Target, bacterial 5-hydroxyisourate hydrolase: MAEGAKGGSGRLTTHVLDTMAGRPAAGLALALFAFEADGRRTLLGRATTNADGRLDAPLLGPGTIRTGRFELVFEVAAYFRARGVVLPEPPFLETVPIRFGIADADAHYHVPLLVSPYGYTTYRGS

Starting design, a 65-residue minibinder: SEPLRKLHGKVLRQIFQQFLTYVAGEGAKMSGEEIQQRFEKHQRVAEIVTEEFKEAEAAEKAAAQ

The two are predicted to dock like this:
């Protein structure tokens, strides 16, 4: 069963906001993984957020997006340390993994992260 | 739409909860002015999120036409 048009016309995006500083999280590193049918986790790509806390290109763009199970891993402790924030050792949040599914390759999946050293929020945005 | 409005409200409550968690952990060491400045930081994020939800509603309306 297909969800609307067949194929990968959708995209996967993110937006990272630093709730401690009250601004977009610029220069925050992240990695995207896919889980294959055999359970392997395969790295699909890495990116770093721009000045607006977004990526200059979608993590998965039209023609590349596919259905499946995925994980974004955000390097939050490294980000805060680069900003001069002193963190405990080990930090409460070293990385933030977000596992999610894409059921419709023609849809836009927006997976934002609102993060401080003490907690985070994510949701499926638009 | 009602689902987007409900999600928006939930996200705003979560941003406020992050502020409360921060103050609960550090607030005994903070002046009232520092607490106010901390609230304003979280409020700034809430404003950015609200703009994203406005854009999402506009895109939803355009797609329905």
């Amino acid at each position: 069963m297909a969800e609307g048009a067949k194929g990968g016309s959708g995209r996967l995006t993110t937006h990272v906001l630093d709730t401690m500083a009250g601004r977009p999280a610029a220069g925050l590193a992240l990695a995207l993984f896919a889980f294959e049918a055999d359970g392997r986790r395969t790295l699909l790509g890495r990116a770093t957020t721009n000045a607006d806390g977004r990526l200059d290109a979608p993590l998965l763009g039209p023609g590349t997006i596919r259905t499946g199970r995925f994980e974004l891993v955000f390097e939050v402790a490294a980000y805060f340390r680069a900003r001069g924030v002193v963190l405990p050792e080990p930090p409460f949040l070293e990385t933030v993994p977000i596992r999610f599914g894409i059921a419709d390759a023609d849809a836009h999946y927006h997976v934002p992260l609102l993060v401080s050293p003490y907690g985070y929020t994510t949701y499926r945005g638009s | 739409s009602e689902p987007l409005r409900k999600l928006h409200g939930k996200v705003l409550r979560q941003i406020f909860q992050q502020f409360l968690t921060y103050v609960a952990g550090e607030g005994a060491k903070m002046s009232g002015e520092e607490i106010q400045q901390r609230f304003e930081k979280h409020q700034r994020v809430a404003e950015i999120v609200t703009e994203e939800f406005k854009e999402a509603e506009a895109a939803e309306k355009a797609a329905a036409q």

The binder lays two helices across a site built from target strands and loops. Helix 1 mainly faces the target's Leu114, Tyr118, Thr121 and Tyr123. Helix 2 follows the target from Leu17 through the Thr19–Ala21 loop to Pro24, and reaches a polar patch around His15 and Arg54. All structures and binding effects here come from calculation, not experiment.

Binder Ile15, in helix 1, rests against target Leu114. What does Ile15Trp do?

Result: Predicted binding is far weaker, and the starting design remains the current lead. Tryptophan reaches target Thr19 as well as Leu114, but binder Gln14 loses its contact with target Thr121, and binder Arg38 its hydrogen bond to the target's Met20 backbone. The bulky ring probably disturbs the surrounding fit.

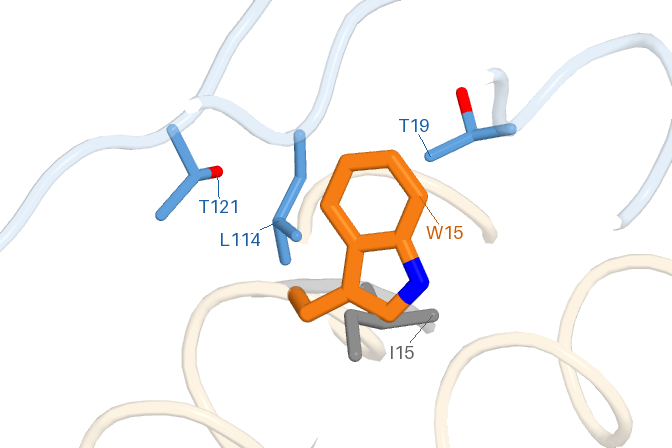
Ile15Trp, with the old side chain in gray, the new in orange, and target Thr19, Leu114 and Thr121 in blue. Each close-up shows one of several predicted models, with close polar atoms joined by dashes; some don't hold up in repeat predictions, and the text doesn't count them.

Binder Lys41, in helix 2, lies against target Ala21 and Gly22. How does Lys41Asn fare?

Result: The design is predicted to bind better and becomes the current lead. Asparagine keeps both contacts, touches target Met20 and hydrogen-bonds to its backbone. Its short amide seems well placed to pair with this loop.

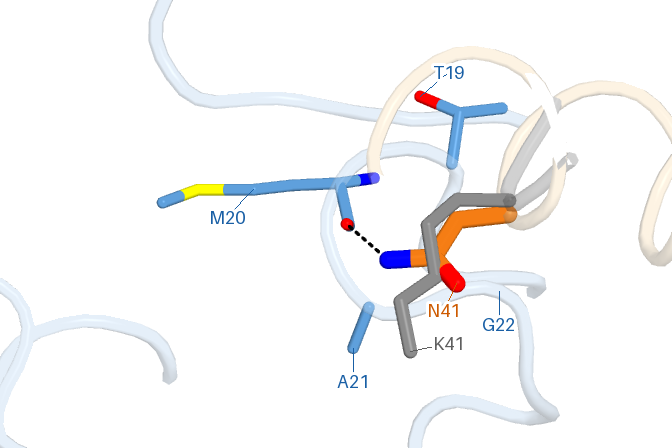
Lys41Asn beside target Thr19, Met20, Ala21 and Gly22.

Binder Val45, in helix 2, sits against target Leu17, Thr19 and Gly22. What follows from Val45Arg?

Result: It ranks far worse than the current lead. The binder cannot be placed reliably, so its contacts are unknown. A long, charged side chain plausibly does not fit this compact, largely nonpolar spot.

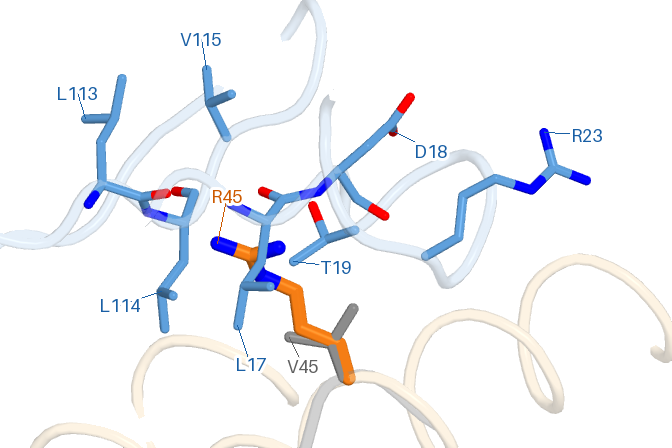
Val45Arg overlaid on the current lead's pose, near target Leu17, Thr19 and Leu114.

How does Val45Ser, a small polar replacement for the same valine, compare with the current lead?

Result: Predicted affinity decreases sharply. Serine retains target Thr19 but loses Leu17 and Gly22. Elsewhere, binder Glu26 leaves target Tyr118, while binder Ile48 gains target Arg23. Serine probably offers too little hydrophobic surface to fill the space.

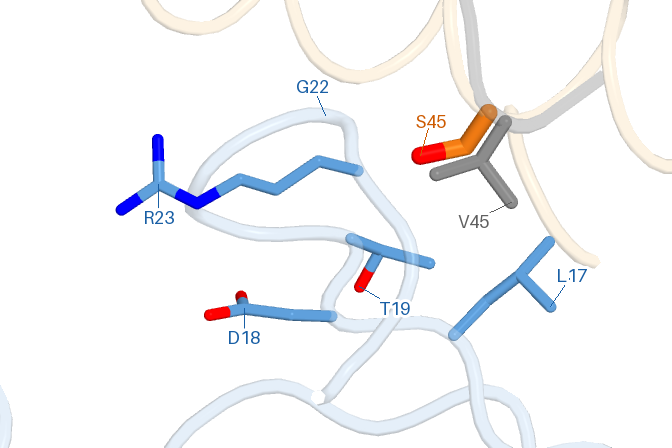
Val45Ser with target Leu17, Thr19 and Gly22.

Binder Val11, in helix 1, touches target Tyr123. What is the effect of Val11Met?

Result: Predicted binding is weaker. Methionine meets the same tyrosine, so the contacts do not explain the loss. Holding a longer, flexible chain in place may carry a cost.

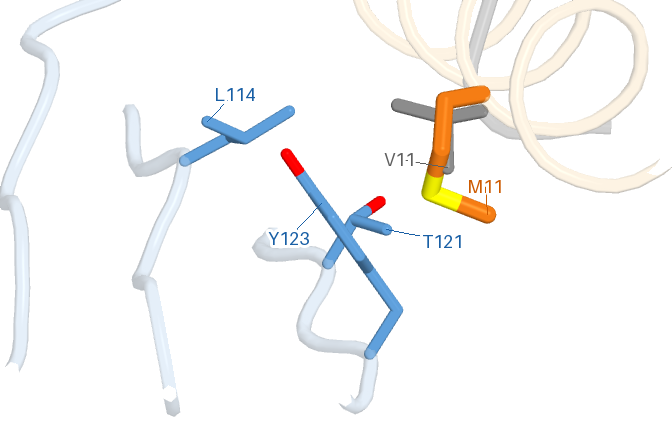
Val11Met with target Leu114, Thr121 and Tyr123.

Binder His42, in helix 2, leans on target Thr19 and hydrogen-bonds to its backbone. What happens with His42Asp?

Result: Predicted affinity is about the same, and the current lead stays. Aspartate only grazes Thr19, and binder Glu26 loses target Tyr118. Binder Gln18 trades its hydrogen bonds with target Thr19 and Leu114 for one to the Tyr120 backbone, which may partly compensate.

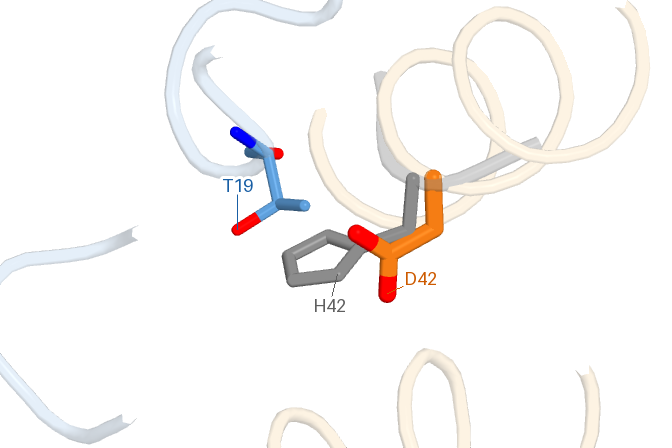
His42Asp next to target Thr19.

Binder Tyr22, in helix 1, meets target Tyr118. Where does Tyr22Val rank?

Result: It ranks about level with the current lead and is not kept. Valine makes no lasting target contact, and binder Arg38 loses its hydrogen bond to target Met20. Neither interaction appears essential in this design.

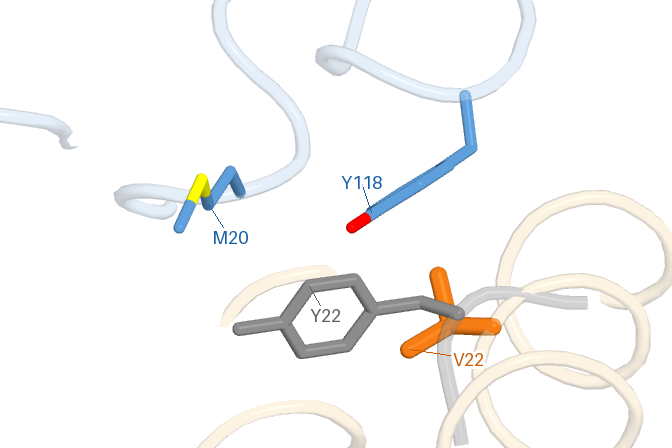
Tyr22Val with target Met20 and Tyr118.

Binder Asn41 touches target Met20, Ala21 and Gly22 and hydrogen-bonds to the Met20 backbone. What does Asn41Ser do?

Result: The design is predicted to bind far worse, and no dependable bound arrangement emerges. Serine may be too short either to make asparagine's hydrogen bond or to cover the loop as both asparagine and lysine do.

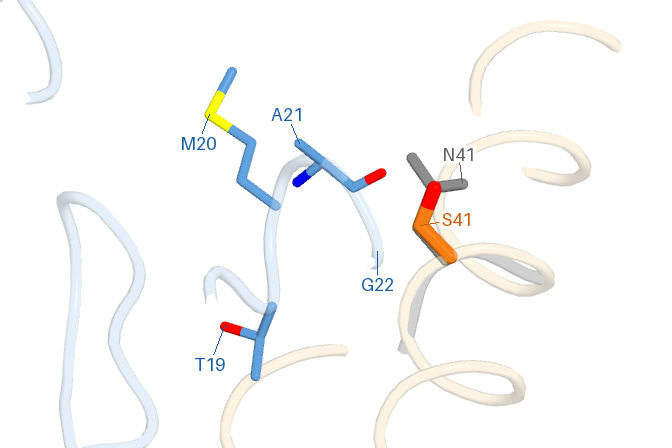
Asn41Ser overlaid on the current lead's pose, beside target Thr19 through Gly22.

Binder Arg38, in helix 2, lies along target Met20 and hydrogen-bonds to its backbone. How does Arg38Leu fare?

Result: Predicted affinity increases, and Leu38 joins Asn41 in the current lead. Leucine gives up the hydrogen bond but stays against Met20. A compact hydrophobic partner likely suits methionine, while an exposed hydrogen bond competing with water may be worth little.

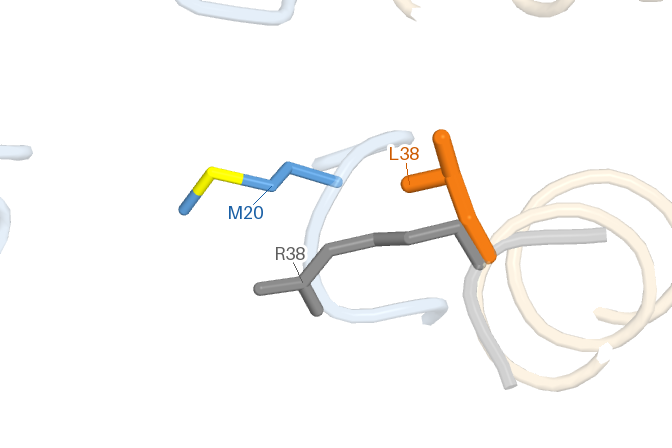
Arg38Leu beside target Met20.

Binder Gln14, in helix 1, contacts target Thr121. What comes of Gln14Glu?

Result: Predicted binding is essentially unchanged, so glutamine stays. Glutamate keeps the contact and adds a hydrogen bond to Thr121, but the cost of drawing a charge out of water may cancel the benefit.

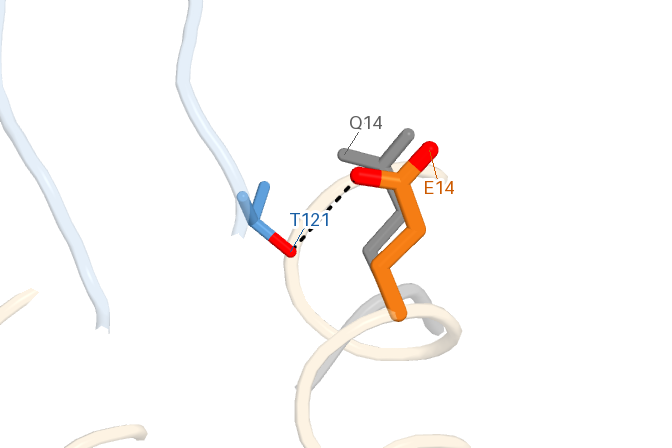
Gln14Glu next to target Thr121.

Binder Leu7, in helix 1, rests on target Tyr123. How does Leu7Trp compare?

Result: This design ranks worse. Tryptophan still meets Tyr123 and adds a hydrogen bond to the target's Arg124 backbone, so the contacts alone do not account for the decline.

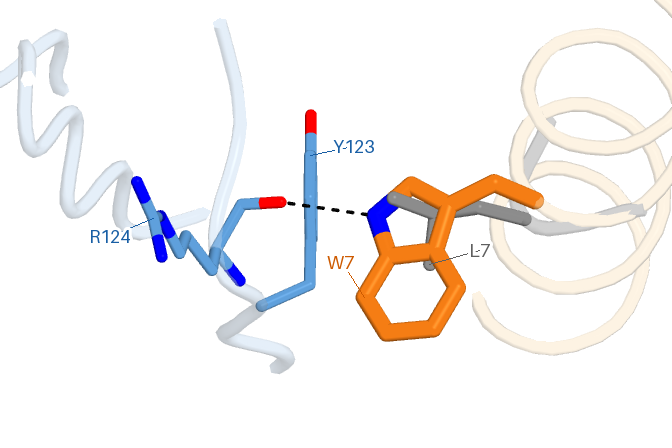
Leu7Trp with target Tyr123 and Arg124.

Binder Gly25, in helix 1, has no consistent contact with the target. What is the effect of Gly25Val?

Result: Predicted binding is stronger, and the mutation enters the current lead. Valine reaches target Tyr118, while binder Gln18 gains target Gly119 and binder Tyr22 gains target Pro117. Fuller coverage of this loop probably helps, and replacing flexible glycine may also steady the helix.

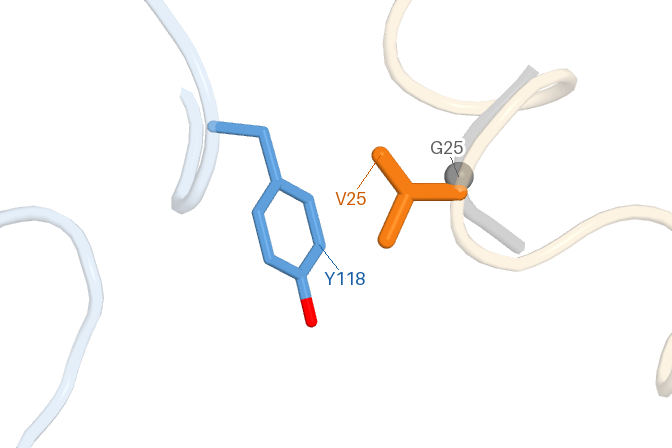
Gly25Val beside target Tyr118.

Binder Phe53, in helix 2, sits against target Tyr123. What happens with Phe53Asp?

Result: Predicted affinity decreases. Aspartate loses Tyr123 and only brushes target Ser126. Binder Gln18 gains packing against target Thr19, and binder Glu52 a hydrogen bond to target His110, but these apparently cannot replace the aromatic contact.

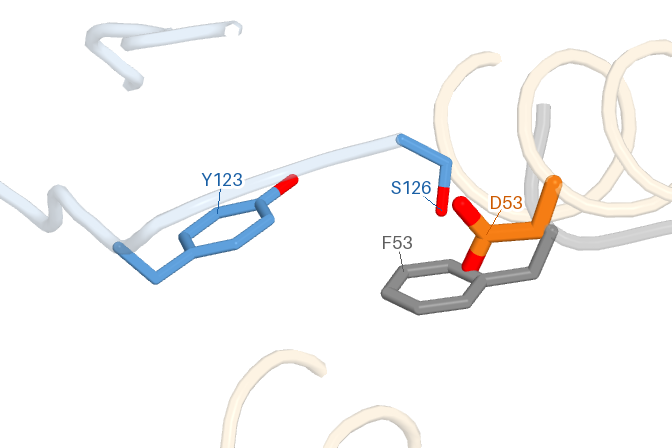
Phe53Asp with target Tyr123 and Ser126.

Binder Gln18, in helix 1, hydrogen-bonds to target Thr19, Thr121 and the Leu114 backbone, and touches Gly119 and Tyr120. What does Gln18Tyr do?

Result: The design is predicted to bind worse. Tyrosine stays against Gly119 and Tyr120 and bonds to the Tyr120 backbone, but the original hydrogen bonds disappear. Glutamine's amide, with separate donor and acceptor groups, seems better able to bridge the two sides of the site.

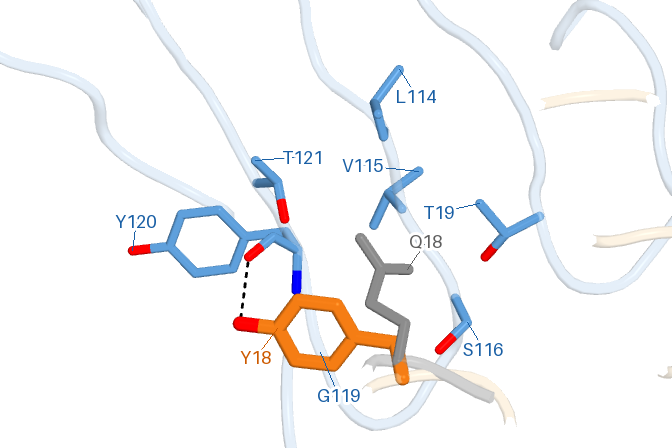
Gln18Tyr among target Thr19, Leu114, Gly119, Tyr120 and Thr121.

Binder Arg44, in helix 2, touches target Gly22. Where does Arg44Ser rank?

Result: It ranks about the same and is not carried forward. Serine also touches Gly22, suggesting that arginine's length and charge contribute little here.

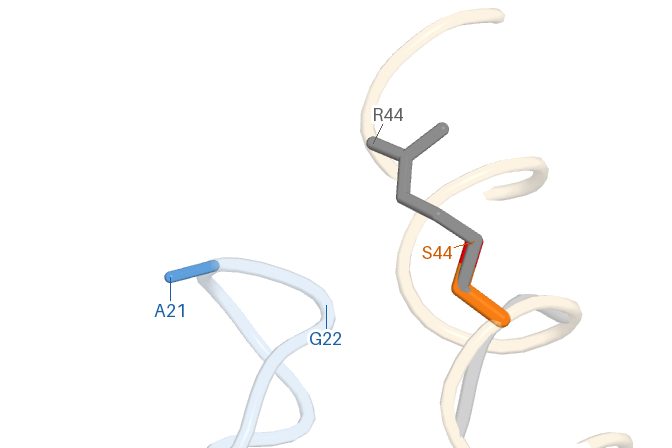
Arg44Ser near target Ala21 and Gly22.

Binder Ile48, in helix 2, lies against target Leu17. What follows from Ile48Met?

Result: Predicted affinity holds roughly steady, and isoleucine stays. Methionine keeps Leu17 and extends to target Arg23 and Pro24. Its greater flexibility may offset the wider contact.

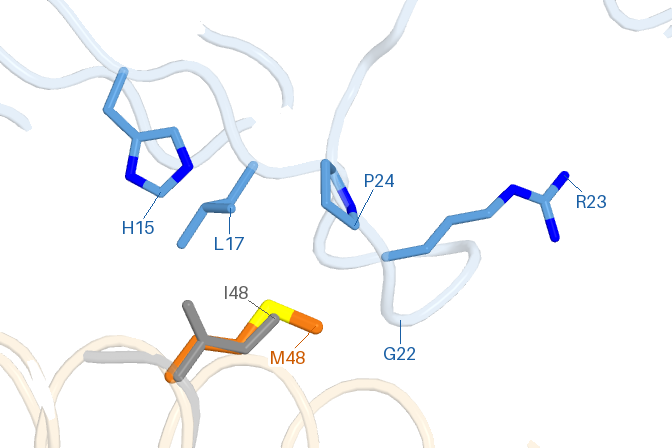
Ile48Met with target Leu17, Arg23 and Pro24.

Binder Val45 contacts target Leu17, Thr19 and Gly22. How does Val45Met, with its longer hydrophobic side chain, fare?

Result: Predicted binding is much weaker. Methionine keeps those contacts and adds target Asp18 and Arg23, but binder Arg44 loses target Gly22. Together with the arginine and serine designs, this suggests a space that needs filling yet has little room beyond valine.

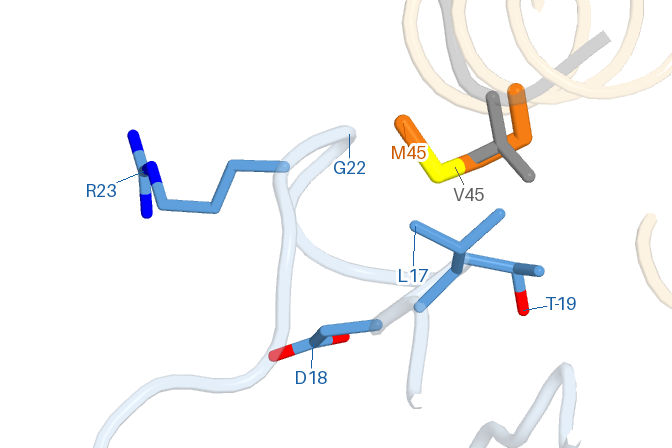
Val45Met among target Leu17, Asp18, Thr19, Gly22 and Arg23.

The best design of the series carries Gly25Val/Arg38Leu/Lys41Asn. It ranks far better than the start, and its interface is modelled with confidence.

Final sequence: SEPLRKLHGKVLRQIFQQFLTYVAVEGAKMSGEEIQQLFENHQRVAEIVTEEFKEAEAAEKAAAQ

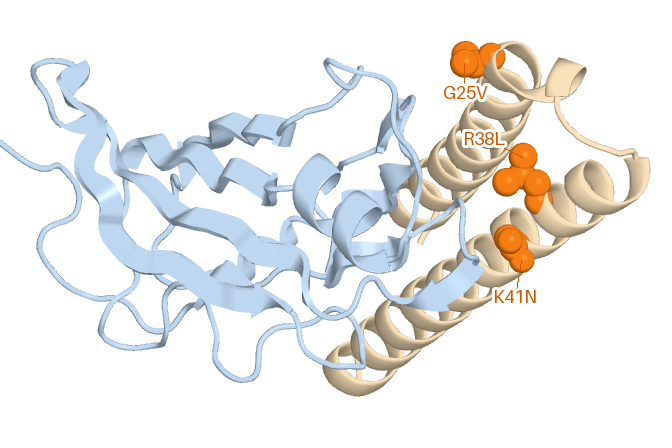
The final complex, with the target in pale blue, the binder in pale orange and the side chains of Gly25Val/Arg38Leu/Lys41Asn as orange spheres.

Against this target, the predictions favor a close fit along Leu17 to Gly22. On the binder, that means compact, hydrophobic valine at 45, asparagine at 41 to bond with the target's Met20 backbone, and leucine at 38 against that same methionine. They also favor glutamine at 18 to bridge the site, valine at 25 against target Tyr118, and isoleucine at 15 against target Leu114. Around target Tyr123, the preferred binder residues are aromatic Phe53 and moderately sized Leu7 and Val11.

Binder positions 14, 22, 42, 44 and 48 each tolerate the one replacement tried, while binder Glu52, which forms a salt bridge with target Arg54, is untested. The predictions disfavor extra bulk at binder positions 7, 11, 15, 18 and 45, serine at 41 or 45, and aspartate at 53. Added contacts or hydrogen bonds do not by themselves raise predicted affinity, which seems to depend more on matching each side chain's size and polarity to its place.